# Reading a minibinder's interface with a DUF2203 protein

Here is our target, a DUF2203 domain-containing protein: MKLFSAEKANALIPVLEPLLDELWGKRRDLAIRLLETDPALRAGRSDATRDRRRSRAFTELKAEIVRLINRIEAHGCVVKDLDLGLLDFPSMRDGRPVYLCWKAGERELAHWHGTDESFVDRKPL

And here is our starting design, a 77-residue minibinder: SEEDKLTPEEEAELLRLLRKEIDRYLMGRRELKRGGRSDREAEENEEHFDEFLELLNEYKANGRNKRDFRKIKRFVR

The predicted pose of the binder on its target:
Amino acid sequence: MKLFSAEKANALIPVLEPLLDELWGKRRDLAIRLLETDPALRAGRSDATRDRRRSRAFTELKAEIVRLINRIEAHGCVVKDLDLGLLDFPSMRDGRPVYLCWKAGERELAHWHGTDESFVDRKPL
Amino acid sequence: SEEDKLTPEEEAELLRLLRKEIDRYLMGRRELKRGGRSDREAEENEEHFDEFLELLNEYKANGRNKRDFRKIKRFVR
């Protein structure tokens, strides 16, 4: 298990931010595709070929998002919230395992919380 | 009628509910992969999202009206 110092975690943030941006873009694209109008409804018949094609495109976008999550977590952190861009980095504090906590939009990682706690309980380093 | 269609505010809410369900599904998949959850829980996660998609398809098929929007809202909660 890789353990982070605040310095190591902060060095990764510039690498992780572009991956989060790409993930959010693909999630937006997925939502748009799910809302698209189906012209076949006007003919009074289901268009099974069109439905299958949209399902395939959805499946591909979903897989791309999952791969991006895996790429982010392969660096050793945990994605805790996709919408907030909340990342936790395993660390140690006074001999106890903790998470170093960063949220997208924050200039640097500067908080931590216990492994049985969450973002709302985080404390400054 | 015009009153049967969603307001811009309601359309924005539909987008939020959609993102919420997408996030729920993806986080459920990751938790199953990480935590040794049962095959039954994996099936439930997929079934929940498929059920959401069916409601969304009905909404689109029926003219994007408030009645079907309310069904989606009730489901997501």

The site is largely helical. The target offers hydrophobic side chains, including L34, L35, F58 and L82, among charged ones such as R27, R54, K62 and E73, and the binder meets them with two helices and a loop. Every structure and outcome we discuss is computed, with nothing measured at the bench.

## M to V at position 27, L to F at position 56

With M to V at position 27 and L to F at position 56 in place, the binder is predicted to fall far short of the start. Binder M27 originally rests against target K80 and L82, and binder L56 against target L34. The variant cannot be placed reliably, so we cannot say which contact fails.

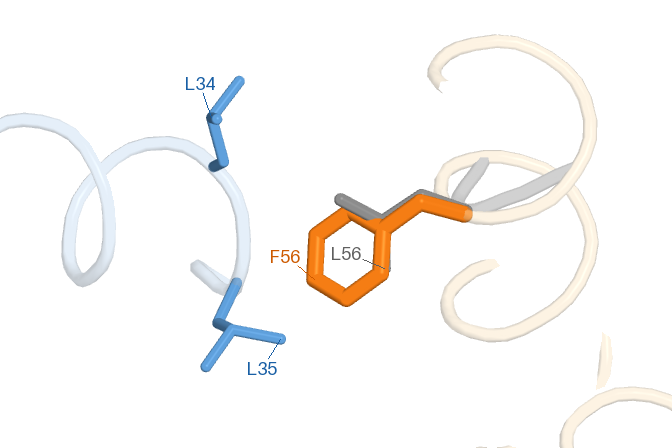
L to F at position 56, overlaid on the earlier pose, with the old side chain gray, the new orange, and target L34 and L35 blue. Only one of the repeated predictions is pictured each time, with dashes for its possible hydrogen bonds; the discussion ignores those that don't recur across predictions.

## R to E at position 34, K to R at position 60

Changing R to E at position 34 and K to R at position 60 severely compromises predicted affinity. Binder R34 starts in a salt bridge with target E73, while binder K60 hydrogen-bonds to the target backbone. No dependable pose emerges afterward. Two facing glutamates could repel, but either change may be responsible.

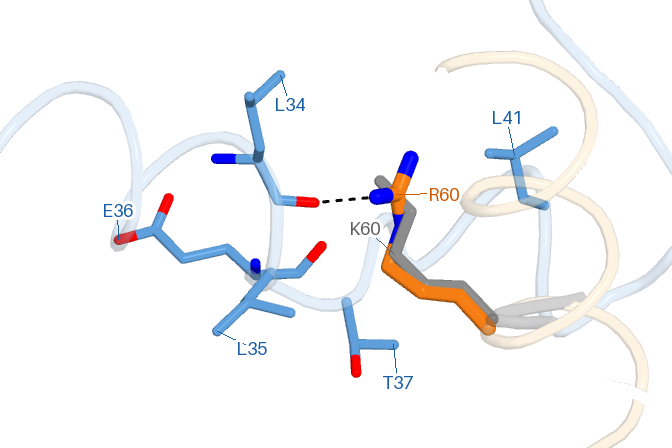
K to R at position 60, with target L34, L35 and T37.

## R to K at position 34, A to R at position 61

Now, with R to K at position 34 and A to R at position 61, modelled binding gets much worse. Lysine keeps the charge, yet only grazes target E73, and the salt bridge goes. The new arginine reaches target P39, where alanine merely brushed target L41. Perhaps lysine lacks the reach, though this pair cannot prove it.

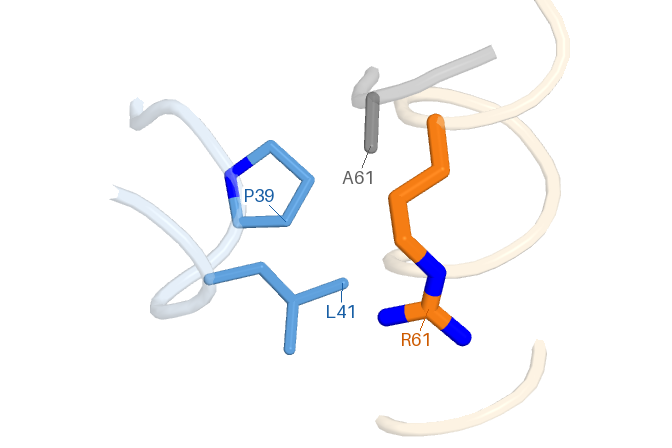
A to R at position 61, with target P39 and L41.

## I to W at position 22

Taken on its own, I to W at position 22 strongly disfavors predicted binding. Isoleucine nestles among target L30, A31 and L34. Tryptophan lies against target F58, K62 and I65 instead, and binder L26 loses target L82. The ring is probably too large for the original niche.

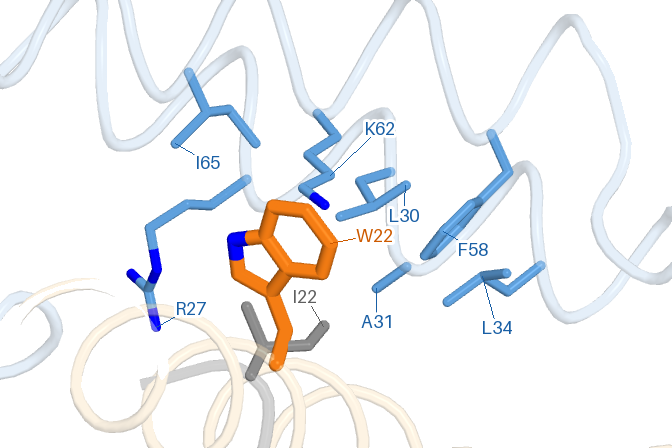
I to W at position 22, with target L30, A31, L34, F58, K62 and I65.

## M to W at position 27, K to I at position 33

With M to W at position 27 and K to I at position 33, the binder is expected to underperform the start badly. Position 27 trades target K80 and L82 for V79, and binder L26 also loses target L82. Neither side chain at 33 makes steady contact, so suspicion falls on the bulky tryptophan.

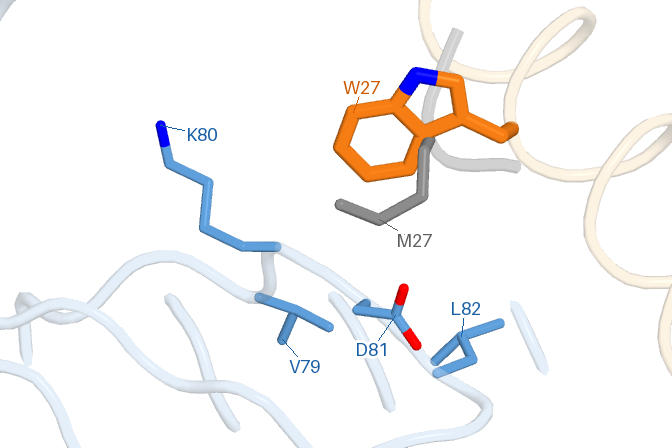
M to W at position 27, with target V79, K80 and L82.

## L to I at position 15, I to E at position 22

Changing L to I at position 15 and I to E at position 22 sharply cuts computed affinity, leaving no trustworthy pose. The original residues touch target L35 and the L30, A31 and L34 patch, respectively. Burying a charge in that oily patch is the likelier problem.

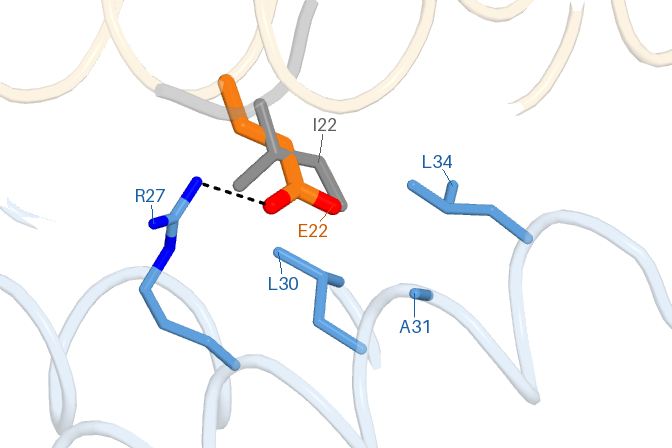
I to E at position 22, with target L30, A31 and L34.

## A to E at position 61

When it comes to A to E at position 61, predicted binding stays about where it was. Both side chains only skim target L41, suggesting a tolerant edge. The start remains the best design so far.

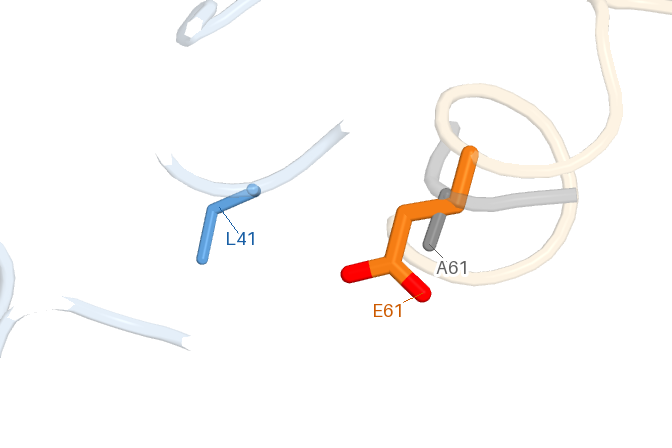
A to E at position 61, with target L41.

## R to Y at position 30, F to V at position 49

Taken together, R to Y at position 30 and F to V at position 49 disfavor modelled binding. Tyrosine keeps arginine's contact with target I69, but loses the salt bridge to target E73 and the hydrogen bond to target V79's backbone. Valine gives up phenylalanine's contact with target F58. Either loss could matter.

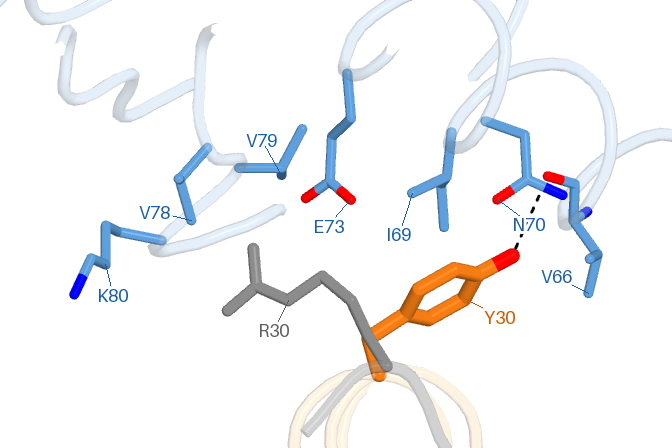
R to Y at position 30, with target I69, E73 and V79.

## R to E at position 29

With R to E at position 29 in place, the binder is predicted to outbind the start by a wide margin. Think about the charges: arginine sits near target K62, positive beside positive, whereas glutamate forms a salt bridge with it. Binder Y25, E46 and D50 also gain polar contacts with target R54, although binder L15 and L18 lose some packing. Relieving the repulsion plausibly lets both helices settle. We carry this change forward.

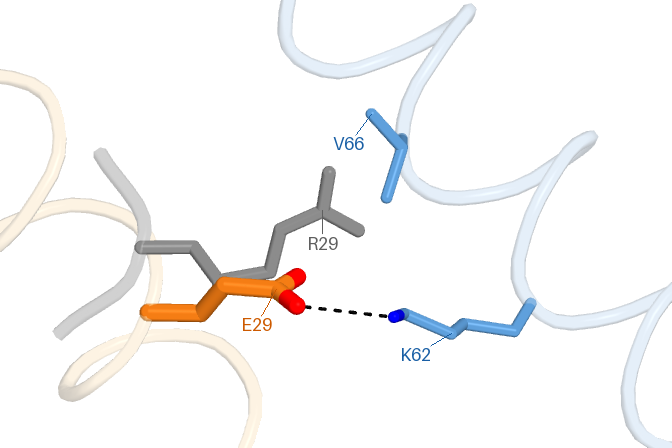
R to E at position 29, with target K62 and V66.

## D to E at position 50, K to L at position 60

Changing D to E at position 50 and K to L at position 60 lowers predicted affinity relative to our new best. Aspartate pairs with target R50, R53 and R54 in this comparison; glutamate, despite its matching charge, holds nothing steadily. Leucine retains target L35 but loses lysine's hydrogen bonds to the backbone of target L34 and T37. We cannot separate these costs.

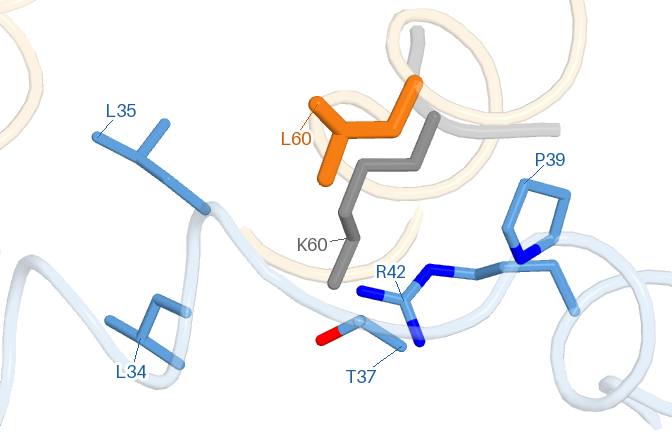
K to L at position 60, with target L34, L35, T37 and P39.

## K to Y at position 60

Now, for K to Y at position 60, computed binding gets far worse. Tyrosine also touches target L35, but both backbone hydrogen bonds vanish, along with packing against target T37 and P39. This step isolates the position, and suggests that lysine's amino group suits the backbone carbonyls where the target helix ends.

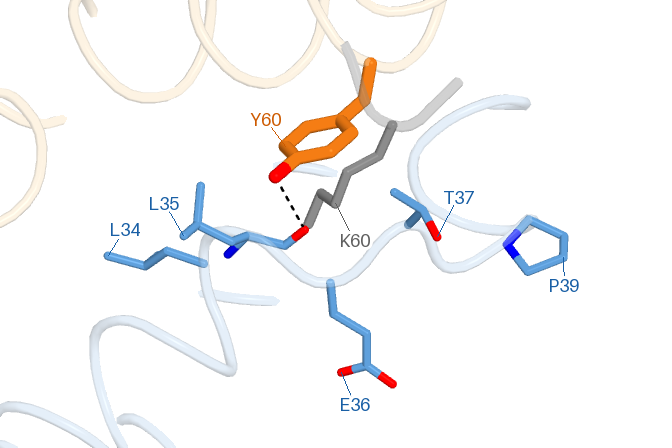
K to Y at position 60, with target L34, L35, T37 and P39.

## M to R at position 27, K to L at position 60

Together, M to R at position 27 and K to L at position 60 heavily disfavor predicted binding. Methionine's contact with target L82 gives way to an arginine that scarcely reaches target K80, and leucine again forfeits the backbone hydrogen bonds. Both losses may contribute.

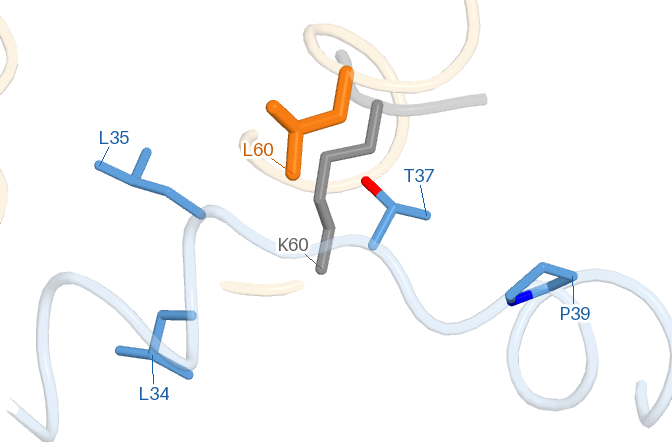
K to L at position 60, with target L34, L35, T37 and P39.

## D to L at position 50

With D to L at position 50, the binder is expected to underperform the best design so far. Leucine leans on target T49 and R53 but cannot replace aspartate's salt bridges, and binder Y25 loses its hydrogen bond to target R54. Recall that glutamate also lost those bridges, so length may matter alongside charge.

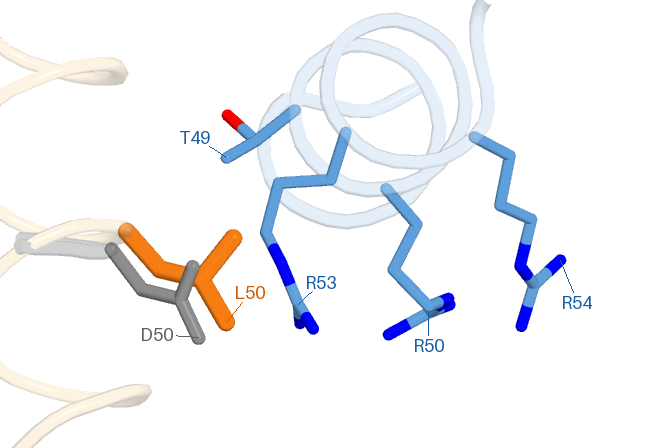
D to L at position 50, with target T49, R50, R53 and R54.

## L to T at position 18, R to L at position 19

Changing L to T at position 18 and R to L at position 19 boosts predicted affinity. The old arginine puts a positive charge beside target R27; leucine lies against target R27 and A31 without that repulsion. Threonine keeps target A31 and adds L35, which binder L15 and L56 now also touch. Charge relief is an appealing explanation, but the credit belongs to the pair, and we keep both.

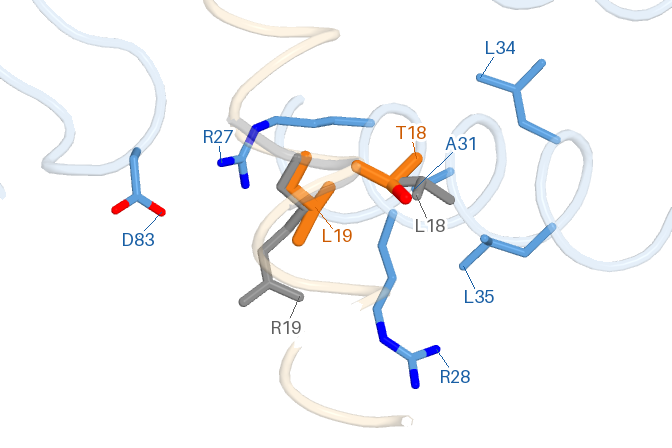
L to T at position 18 and R to L at position 19, with target R27, A31 and L35.

## L to Y at position 53

As for L to Y at position 53, modelled binding hardly moves. Both residues rest on target L34, so there seems to be room for a ring but no reward. We keep leucine.

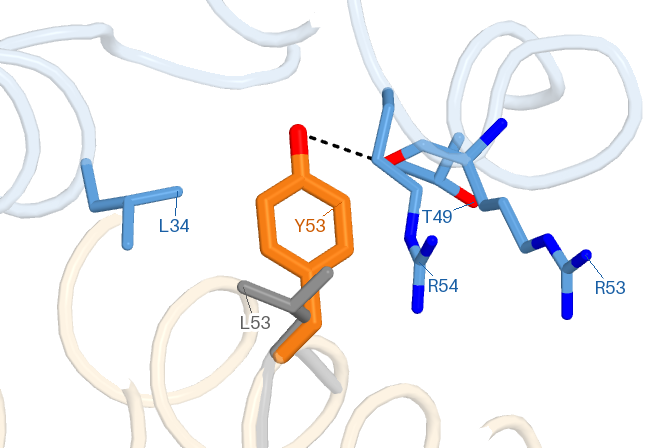
L to Y at position 53, with target L34, R53 and R54.

## R to G at position 64

On its own, R to G at position 64 appears binding-neutral in the prediction. Glycine drops arginine's hydrogen bond to target L35's backbone and its salt bridge with target D38, while binder K60 shifts a backbone bond from target T37 to E36. The contacts don't readily explain so small an effect. We keep arginine.

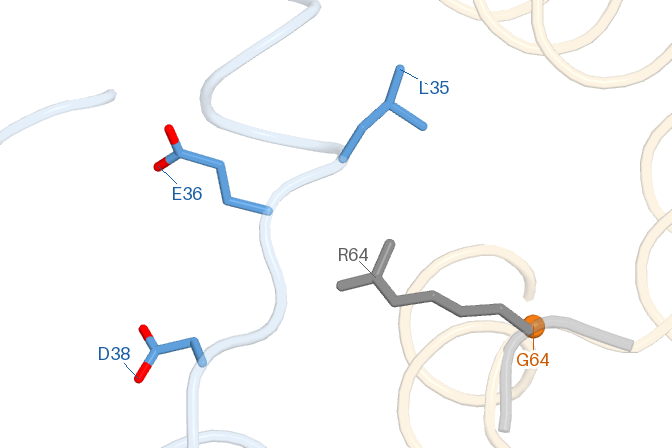
R to G at position 64, with target L35, E36 and D38.

## What this target wants

The best design overall is this one: SEEDKLTPEEEAELLRLTLKEIDRYLMGERELKRGGRSDREAEENEEHFDEFLELLNEYKANGRNKRDFRKIKRFVR

It carries L to T at position 18, R to L at position 19 and R to E at position 29. Its interface is confidently modelled, and its predicted binding far exceeds the start's.

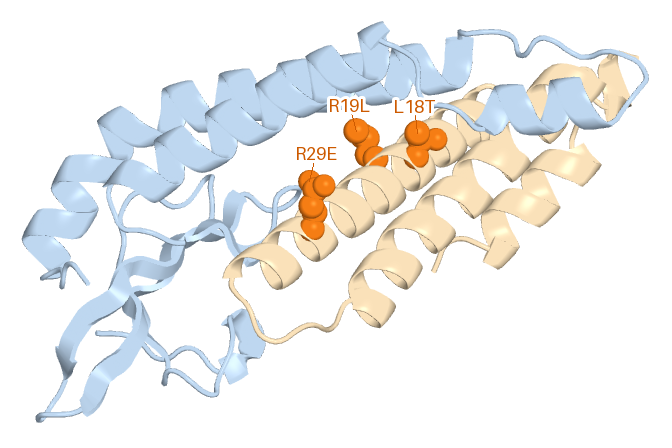
The whole final complex, target pale blue and binder pale orange, with side chains that differ from the start as orange spheres.

So what do the predictions favor? On the binder's first helix, they favor a compact hydrophobic residue at 22 and an acid at 29, facing target K62. On the second, they favor aspartate at 50 for the target's arginines and lysine at 60 for its backbone. Paired changes more tentatively support binder T18 with L19, M27 against target L82, arginines at 30 and 34 beside target E73, and binder F49 against target F58.

Binder positions 53, 61 and 64 tolerate the single changes tried. The predictions warn against bulk and probably charge at 22, hydrophobic replacements at 50 or 60, and positive charge facing target K62 or, less certainly, target R27.